# Designing a nanobody against a GRAM domain-containing protein

Target, the GRAM domain-containing protein from Thermoplasmata archaeon: MDEFVLWEGKANLKMGIVKIAGELTITNKKLSFKSLSKEIEIKMRDIIRVEIVKKIIKRIKIETANQQYLFFVPRPENVFSLIKNFAGKKEGL

Starting nanobody, numbered sequentially: QVQLVESGGGSVQAGGSLRLSCAASGYTSSIKTVGWFRQAPGKEREGVAALGTGSGSTYYADSVKGRFTVSLDNAKNTVYLQMNSLKPEDTALYYCAAVNFEPSRLPPPEAYQYWGQGTQVTVSA

Co-folded model of the target and the binder:
């Protein structure tokens, strides 16, 4: 299946106590976060779990085998549902 | 689970109008986007219009902008496609589709979870 963009928007990546502002692009195959200082790619097939962490400010937690990522996004329930539809799927299957 | 049923297709002459309906039933609270697609014989299915049910945002293919309007009647769980100034090239089988998130652009067919069976629109010269 060809790659297509489903959603783009501003996002903050949480790294410890620091939040890094950037642009998050979500396709059927991956999440791509780009900022002035960081570029991160998370393949949908590598995502083991996605959840909304419900604290004072909601954030999306994405777990892979090696790492966890925390993103602040607009309308986090919407972005969560989008990721949930594609997470864990192998390319071409 | 969600079921979608299209209606309102038919034959009209060029310049005419038709209104398609997409009636949703089942777990309709999960629906966040409804889209319209069309497929002419020998061609790939293409996106026509989409509506975000929460945001009210609408998206249109360039070929139909200004002529087609998508709208929602929440009370009836029905999305409409008003098609004006119809052209022979609008002839196709029209489908509605639904998914549980709102994308930031007109979504391709692969983004949708539920599909109707289609309603035929034929526009004669």
């Amino acid at each position: 299946m060809d790659e297509f963009v489903l959603w783009e928007g501003k996002a903050n990546l949480k790294m410890g106590i620091v939040k890094i502002a950037g642009e998050l692009t979500i396709t059927n195959k991956k999440l791509s976060f780009k900022s002035l200082s960081k570029e991160i790619e998370i393949k949908m097939r590598d995502i083991i779990r996605v959840e909304i962490v419900k604290k004072i400010i909601k954030r999306i937690k994405i777990e892979t085998a090696n790492q966890q990522y925390l993103f602040f996004v607009p309308r986090p329930e919407n972005v969560f549902s989008l990721i949930k539809n594609f997470a864990g799927k192998k390319e071409g299957l | 689970q969600v079921q979608l049923v299209e209606s309102g297709g038919g034959s009209v002459q060029a310049g005419g109008s038709l209104r398609l309906s997409c009636a949703a039933s089942g777990y309709t609270s999960s629906i966040k986007t409804v889209g319209w697609f069309r497929q002419a014989p020998g061609k790939e299915r293409e996106g026509v219009a989409a509506l975000g049910t929460g945001s009210g945002s609408t998206y249109y293919a360039d070929s139909v902008k200004g002529r087609f309007t998508v709208s929602l009647d929440n009370a009836k769980n029905t999305v409409y496609l008003q098609m004006n100034s119809l052209k022979p090239e609008d002839t196709a089988l029209y489908y509605c589709a639904a998914v549980n998130f709102e994308p930031s652009r007109l979504p391709p067919p692969e983004a949708y979870q539920y599909w109707g069976q289609g309603t035929q629109v034929t526009v004669s010269a």

All structures here are computed, so every effect on binding is a prediction rather than a measurement.

## Serine 55 to asparagine, phenylalanine 101 to tyrosine, glutamate 102 to arginine, serine 104 to lysine

What do these CDR2 and CDR3 substitutions do together?

Prediction: The modelled interaction gets much weaker, with no reliable pose. Originally, the binder's Glu102 forms a salt bridge with target Arg75. Arginine there could bring repulsion, though any of the substitutions may contribute.

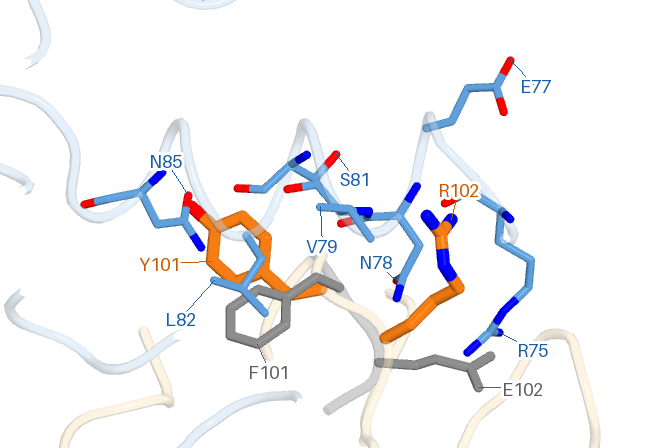
Tyr101 and Arg102 overlaid on the earlier pose near target Arg75 and Leu82, with old side chains gray, new ones orange and target residues blue. The close-ups each come from a single predicted structure, whose polar contacts are dashed; the text counts only contacts that most of the models share.

## Phenylalanine 101 to valine, proline 103 to glutamate, serine 104 to glycine, proline 108 to lysine

How does this CDR3 mutant fare?

Prediction: The modelled interface deteriorates sharply, and its placement is uncertain. The binder's Phe101 normally lies against target Leu6 and helix residues Ser81, Leu82, Asn85 and Phe86. Valine may underfill that patch, while losing prolines and adding glycine could loosen the loop.

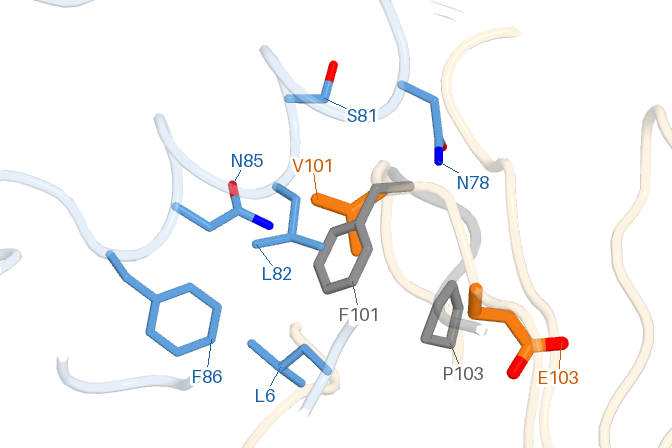
Val101 and Glu103 overlaid on the earlier pose near target Leu6 and Leu82.

## Proline 108 to methionine

What happens with this CDR3 substitution alone?

Prediction: It is expected to weaken binding greatly. The binder's Pro108 rests on target Phe4, whereas the mutant finds no dependable pose. Methionine is also nonpolar, so the rigid proline ring may be what matters.

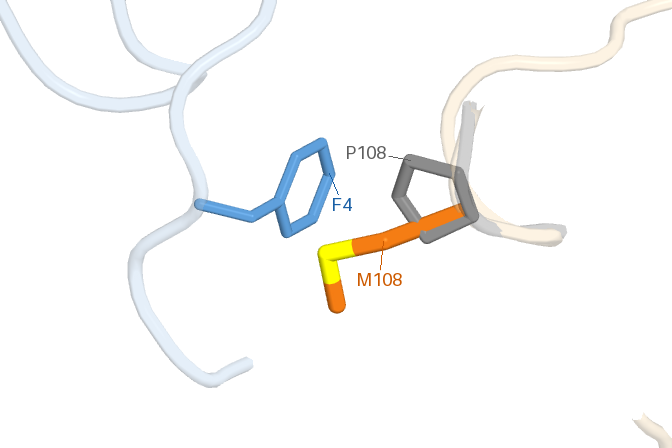
Met108 overlaid on the earlier pose beside target Phe4.

## Glutamate 110 to arginine

What follows from reversing this CDR3 charge?

Prediction: The modelled interaction gets weaker. Both side chains lie against Met1 and Phe4 at the target's N-terminus, so the contacts leave the decline unexplained.

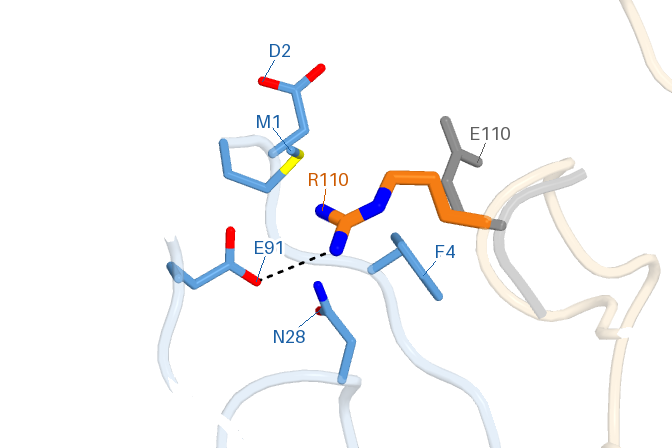
Arg110 with target Met1, Asp2 and Phe4.

## Serine 55 to glutamine, phenylalanine 101 to leucine, serine 104 to valine, arginine 105 to phenylalanine

Does this more hydrophobic mutant help or hurt?

Prediction: Modelled binding weakens greatly, and no convincing pose emerges. The binder gives up Arg105's salt bridge to target Glu8 and the aromatic ring at 101. Either loss could matter, but neither is isolated.

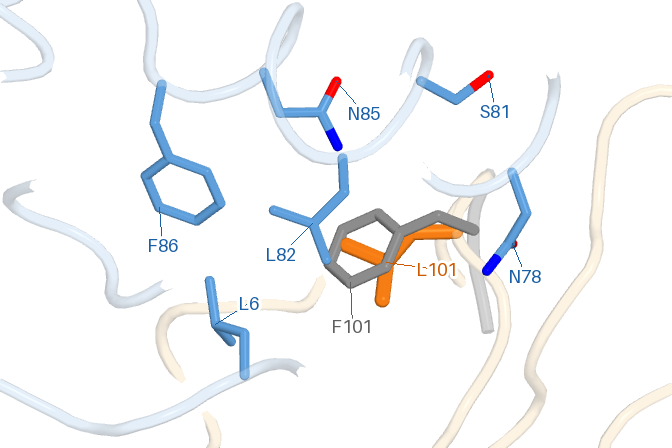
Leu101 overlaid on the earlier pose near target Leu6, Leu82 and Phe86.

## Proline 103 to arginine

How does CDR3 respond to arginine here?

Prediction: The modelled interface deteriorates severely, leaving the pose unresolved. The binder's Pro103 only grazes target Leu6, so its value may lie in shaping the loop between Glu102 and Ser104.

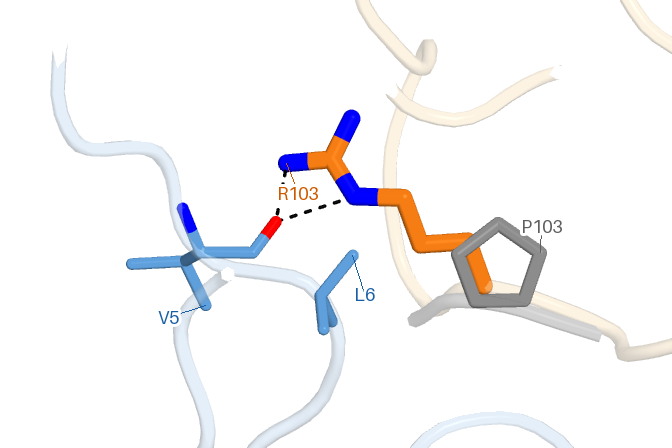
Arg103 overlaid near target Val5 and Leu6.

## Asparagine 100 to serine

What does a shorter polar side chain do in CDR3?

Prediction: It is expected to weaken binding greatly, with no trustworthy pose. The binder's Asn100 hydrogen-bonds to Asn85 on the target helix, and serine may be too short to reach.

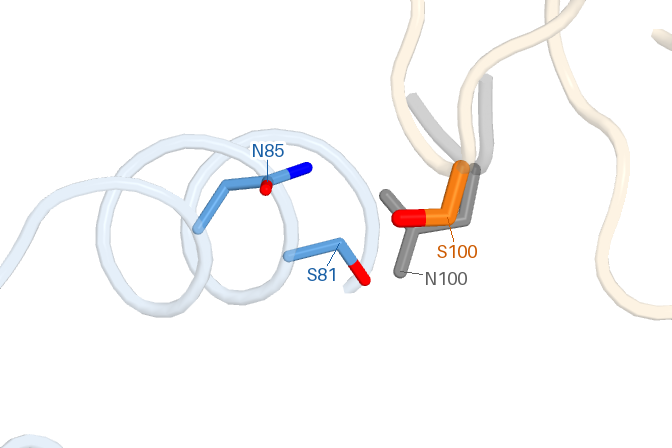
Ser100 with target Ser81 and Asn85.

## Serine 104 to asparagine

What does a longer polar side chain do in CDR3?

Prediction: The modelled interaction gets stronger, and this mutant becomes the running best. Like serine, Asn104 pairs backbone to backbone with target Leu6, rests on Trp7 and hydrogen-bonds to the Glu8 backbone. The binder's Arg105 now also meets Leu6, suggesting a snugger fit along this strand.

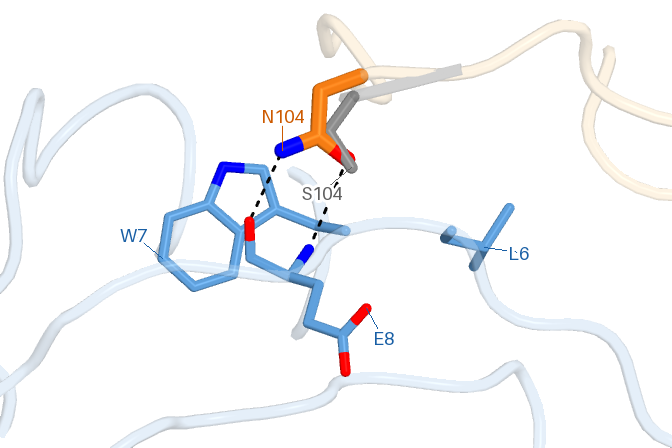
Asn104 with target Leu6, Trp7 and Glu8.

## Glutamate 110 to tryptophan

How does a large ring fare at this CDR3 position?

Prediction: The modelled interface deteriorates. Trp110 keeps target Met1 and Phe4 and adds Leu6, Asn28 and Phe86, while the binder's Arg105 gains Phe4. However, its Phe101 loses Leu6, which may offset those gains.

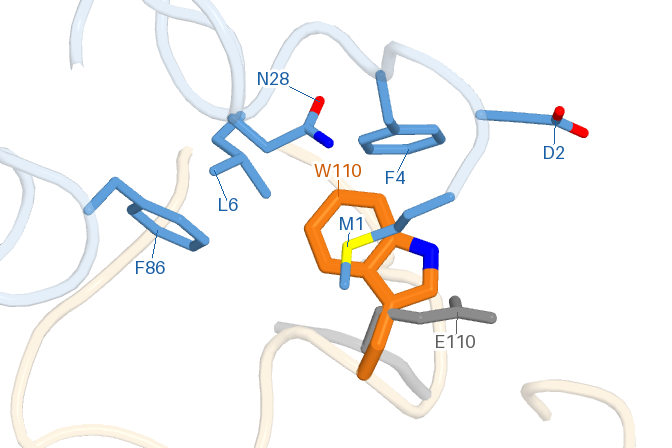
Trp110 with target Met1, Phe4, Leu6, Asn28 and Phe86.

## Glutamate 102 to leucine

What comes of trading this CDR3 acid for a hydrocarbon?

Prediction: Modelled binding becomes far weaker. Leu102 rests on target Asn78, but the salt bridge to Arg75 and the backbone hydrogen bond to Asn78 disappear. New packing between the binder's Ala111 and target Phe4 apparently cannot compensate.

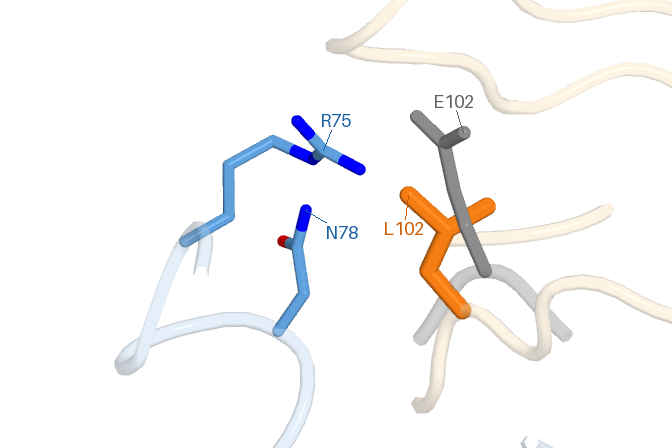
Leu102 with target Arg75 and Asn78.

## Arginine 105 to tryptophan

What if this CDR3 residue becomes aromatic?

Prediction: The modelled interaction gets much weaker, without a credible pose. The binder's Arg105 lies along target Val5 and Leu6, near acidic Glu8. A stiff, neutral ring may suit that site less than a flexible, positive chain.

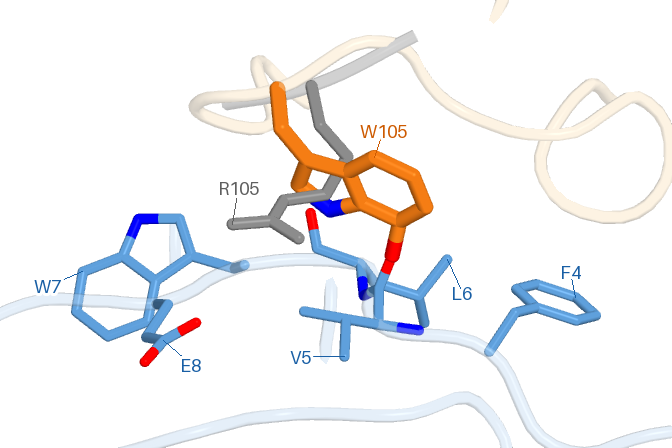
Trp105 with target residues Phe4 through Glu8.

## Arginine 105 to tyrosine

And what about a ring bearing a hydroxyl?

Prediction: This substitution is expected to weaken binding greatly. Tyr105 keeps target Val5, trades Leu6 for Trp7 and Glu8, and hydrogen-bonds to Glu8. That bond may be a poor replacement for positive charge.

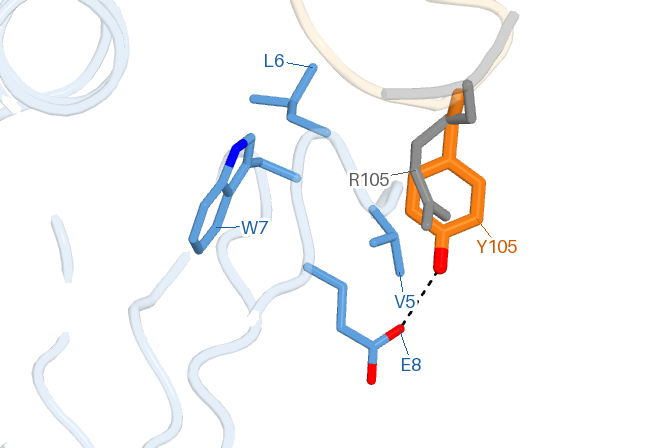
Tyr105 with target Val5, Trp7 and Glu8.

## Phenylalanine 101 to isoleucine, proline 103 to methionine, arginine 105 to glutamine, alanine 111 to phenylalanine

What is the combined effect on CDR3?

Prediction: The modelled interface deteriorates badly, and no pose is dependable. The binder's Phe101, Pro103 and Arg105, all replaced here, touch target Leu6 in the running best. Phe111 might also crowd that area, but the causes cannot be separated.

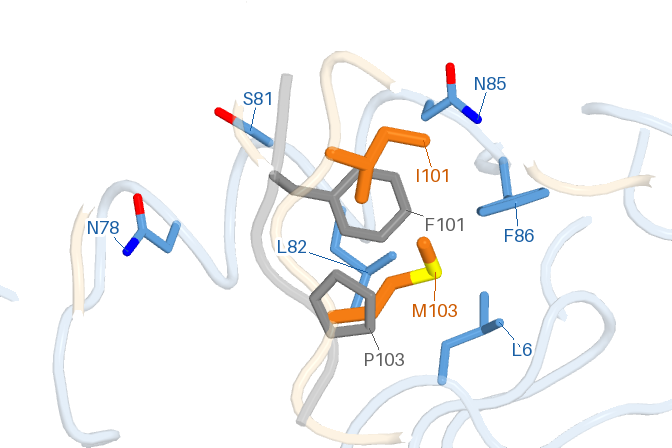
Ile101 and Met103 near target Leu6, Leu82 and Phe86.

## Serine 55 to threonine, glutamate 102 to tyrosine, asparagine 104 to aspartate, proline 108 to leucine

Where do these CDR2 and CDR3 substitutions lead?

Prediction: Modelled binding falls steeply, with no settled pose. The binder loses its acidic partner for target Arg75 and its proline against Phe4, and gains an acid near Glu8. Each is a plausible cause.

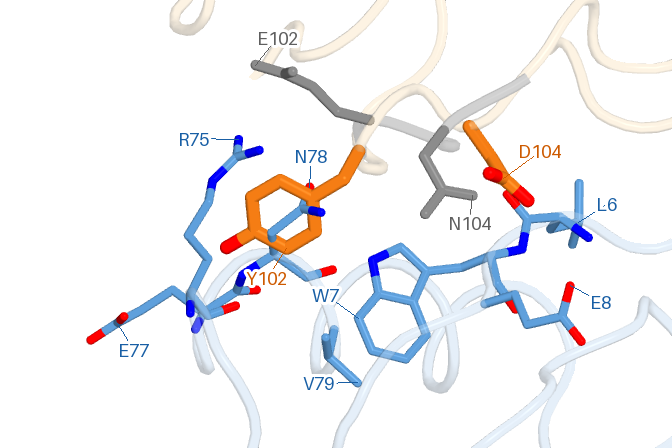
Tyr102 and Asp104 overlaid on the earlier pose near target Arg75 and Glu8.

## Phenylalanine 101 to leucine, proline 103 to tyrosine, arginine 105 to lysine, alanine 111 to glycine

How does this reworked CDR3 compare?

Prediction: The modelled interaction gets weaker. Leu101 loses target Leu6 and Ser81, although Tyr103 meets Leu6 and Leu82, and Lys105 forms a salt bridge with Glu8. The binder's Asn100 also loses its hydrogen bond to target Asn85, so a poorer hold on the helix may contribute.

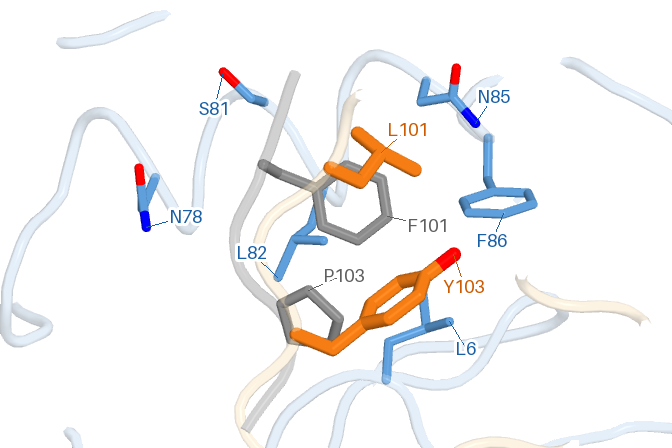
Leu101 and Tyr103 with target Leu6, Leu82 and Asn85.

## Threonine 33 to serine, asparagine 104 to threonine, glutamate 110 to tryptophan, glutamine 113 to leucine

What do these CDR1 and CDR3 substitutions yield?

Prediction: The modelled interface improves, and this mutant becomes the running best. Thr104 preserves the bonds to the target strand, and Trp110 again spans target Met1, Phe4, Leu6, Asn28 and Phe86. Ser33 makes no lasting contact, and Leu113 only brushes target Asn85.

This time the binder's Phe101 keeps target Leu6, though it loses Asn85 and Phe86, and Pro107 gains Leu6. Tryptophan alone is unfavorable, so its effect seems to depend on context, and no single substitution earns the credit.

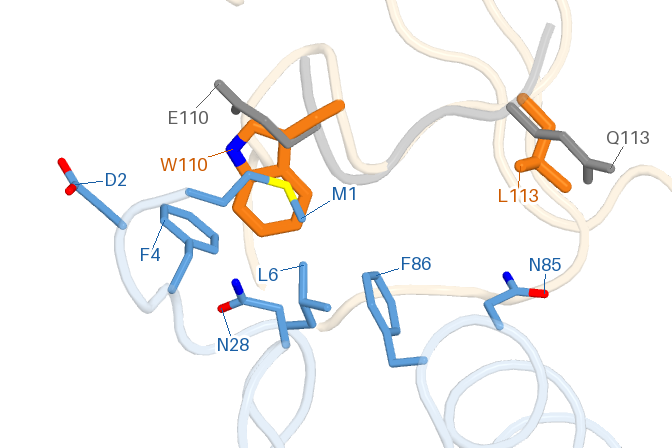
Trp110 and Leu113 with target Phe4, Asn85 and Phe86.

## Proline 107 to leucine

What does leucine do at this point in CDR3?

Prediction: It is expected to weaken binding greatly. Leu107 adds target Phe4 to the existing Leu6 contact, but the binder's Phe101 loses Leu6. Without proline, the loop may shift unfavorably.

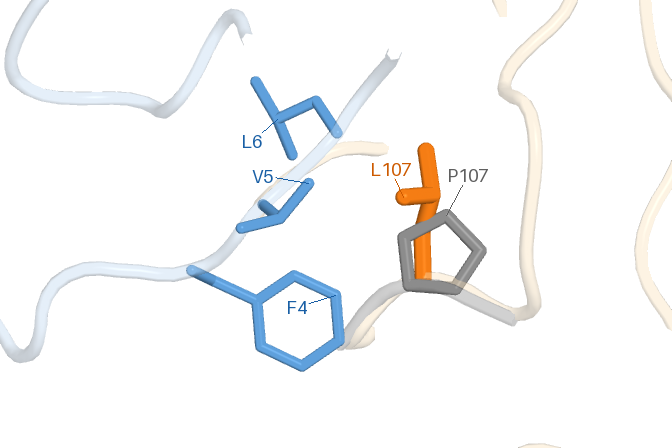
Leu107 with target Phe4, Val5 and Leu6.

## Threonine 104 to valine, leucine 106 to serine, proline 108 to asparagine, tryptophan 110 to glycine

How does the binder respond to these CDR3 substitutions?

Prediction: The modelled interaction gets far weaker. Val104 still rests on target Trp7 but loses the hydrogen bonds to Leu6 and Glu8. Asn108 retains target Phe4, while Gly110 gives up tryptophan's broad packing. These losses probably add up.

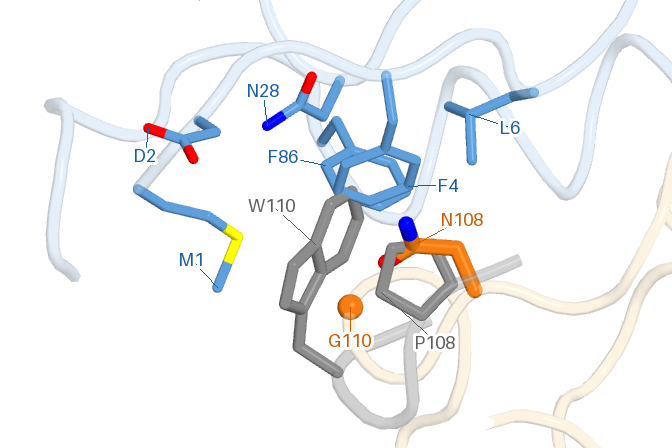
Gly110 and Asn108 with target Met1, Phe4 and Phe86.

## Leucine 106 to phenylalanine

What does an aromatic ring do at this CDR3 position?

Prediction: The substitution is predicted to strengthen binding and is kept. Like leucine, Phe106 hardly meets target Phe4. However, the binder's Phe101 regains target Phe86 and its Pro107 gains Phe4, suggesting an indirect effect on loop shape.

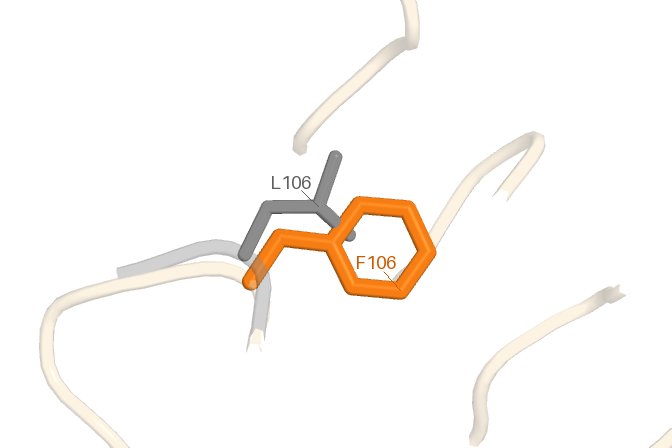
Phe106 in the binder, with no target residue close enough to draw.

## What the predictions favor

The overall best design: QVQLVESGGGSVQAGGSLRLSCAASGYTSSIKSVGWFRQAPGKEREGVAALGTGSGSTYYADSVKGRFTVSLDNAKNTVYLQMNSLKPEDTALYYCAAVNFEPTRFPPPWAYLYWGQGTQVTVSA

It carries Ser33, Thr104, Phe106, Trp110 and Leu113. Its modelled interface is confident, and its predicted binding is much stronger than the starting nanobody's.

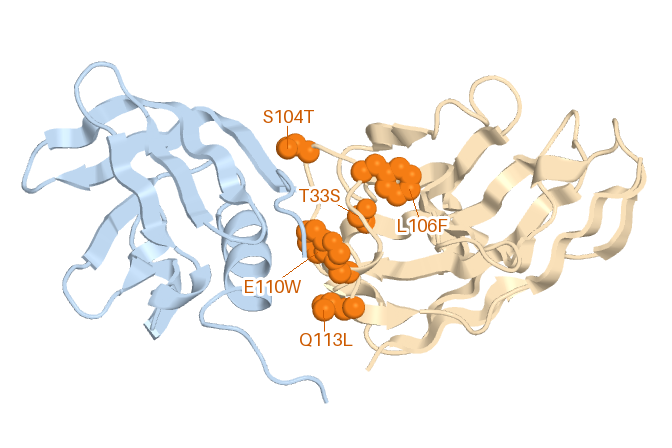
The final complex, with the target pale blue, the binder pale orange and side chains that differ from the start as orange spheres.

CDR3 carries the interface. Against the target's helix, the predictions favor the binder's Asn100 for hydrogen bonding to Asn85, and aromatic Phe101 for bridging Leu82 and Phe86 to Leu6. Acidic Glu102 complements target Arg75.

Along the target's strand, they favor a small, neutral, polar residue at binder position 104, such as threonine or asparagine, and positive Arg105 beside target Glu8. Around target Phe4 and Leu6, they favor the binder's prolines at 103, 107 and 108, with Phe106 apparently supporting the loop. Trp110 covers the target's N-terminal patch, but appears in an improved design only alongside other substitutions.

The predictions argue against replacing those prolines, shortening Asn100, removing the charge at 102, or putting rings at 105 or arginine at 110. Extra contacts alone are no guide, particularly when the binder's Phe101 loses target Leu6.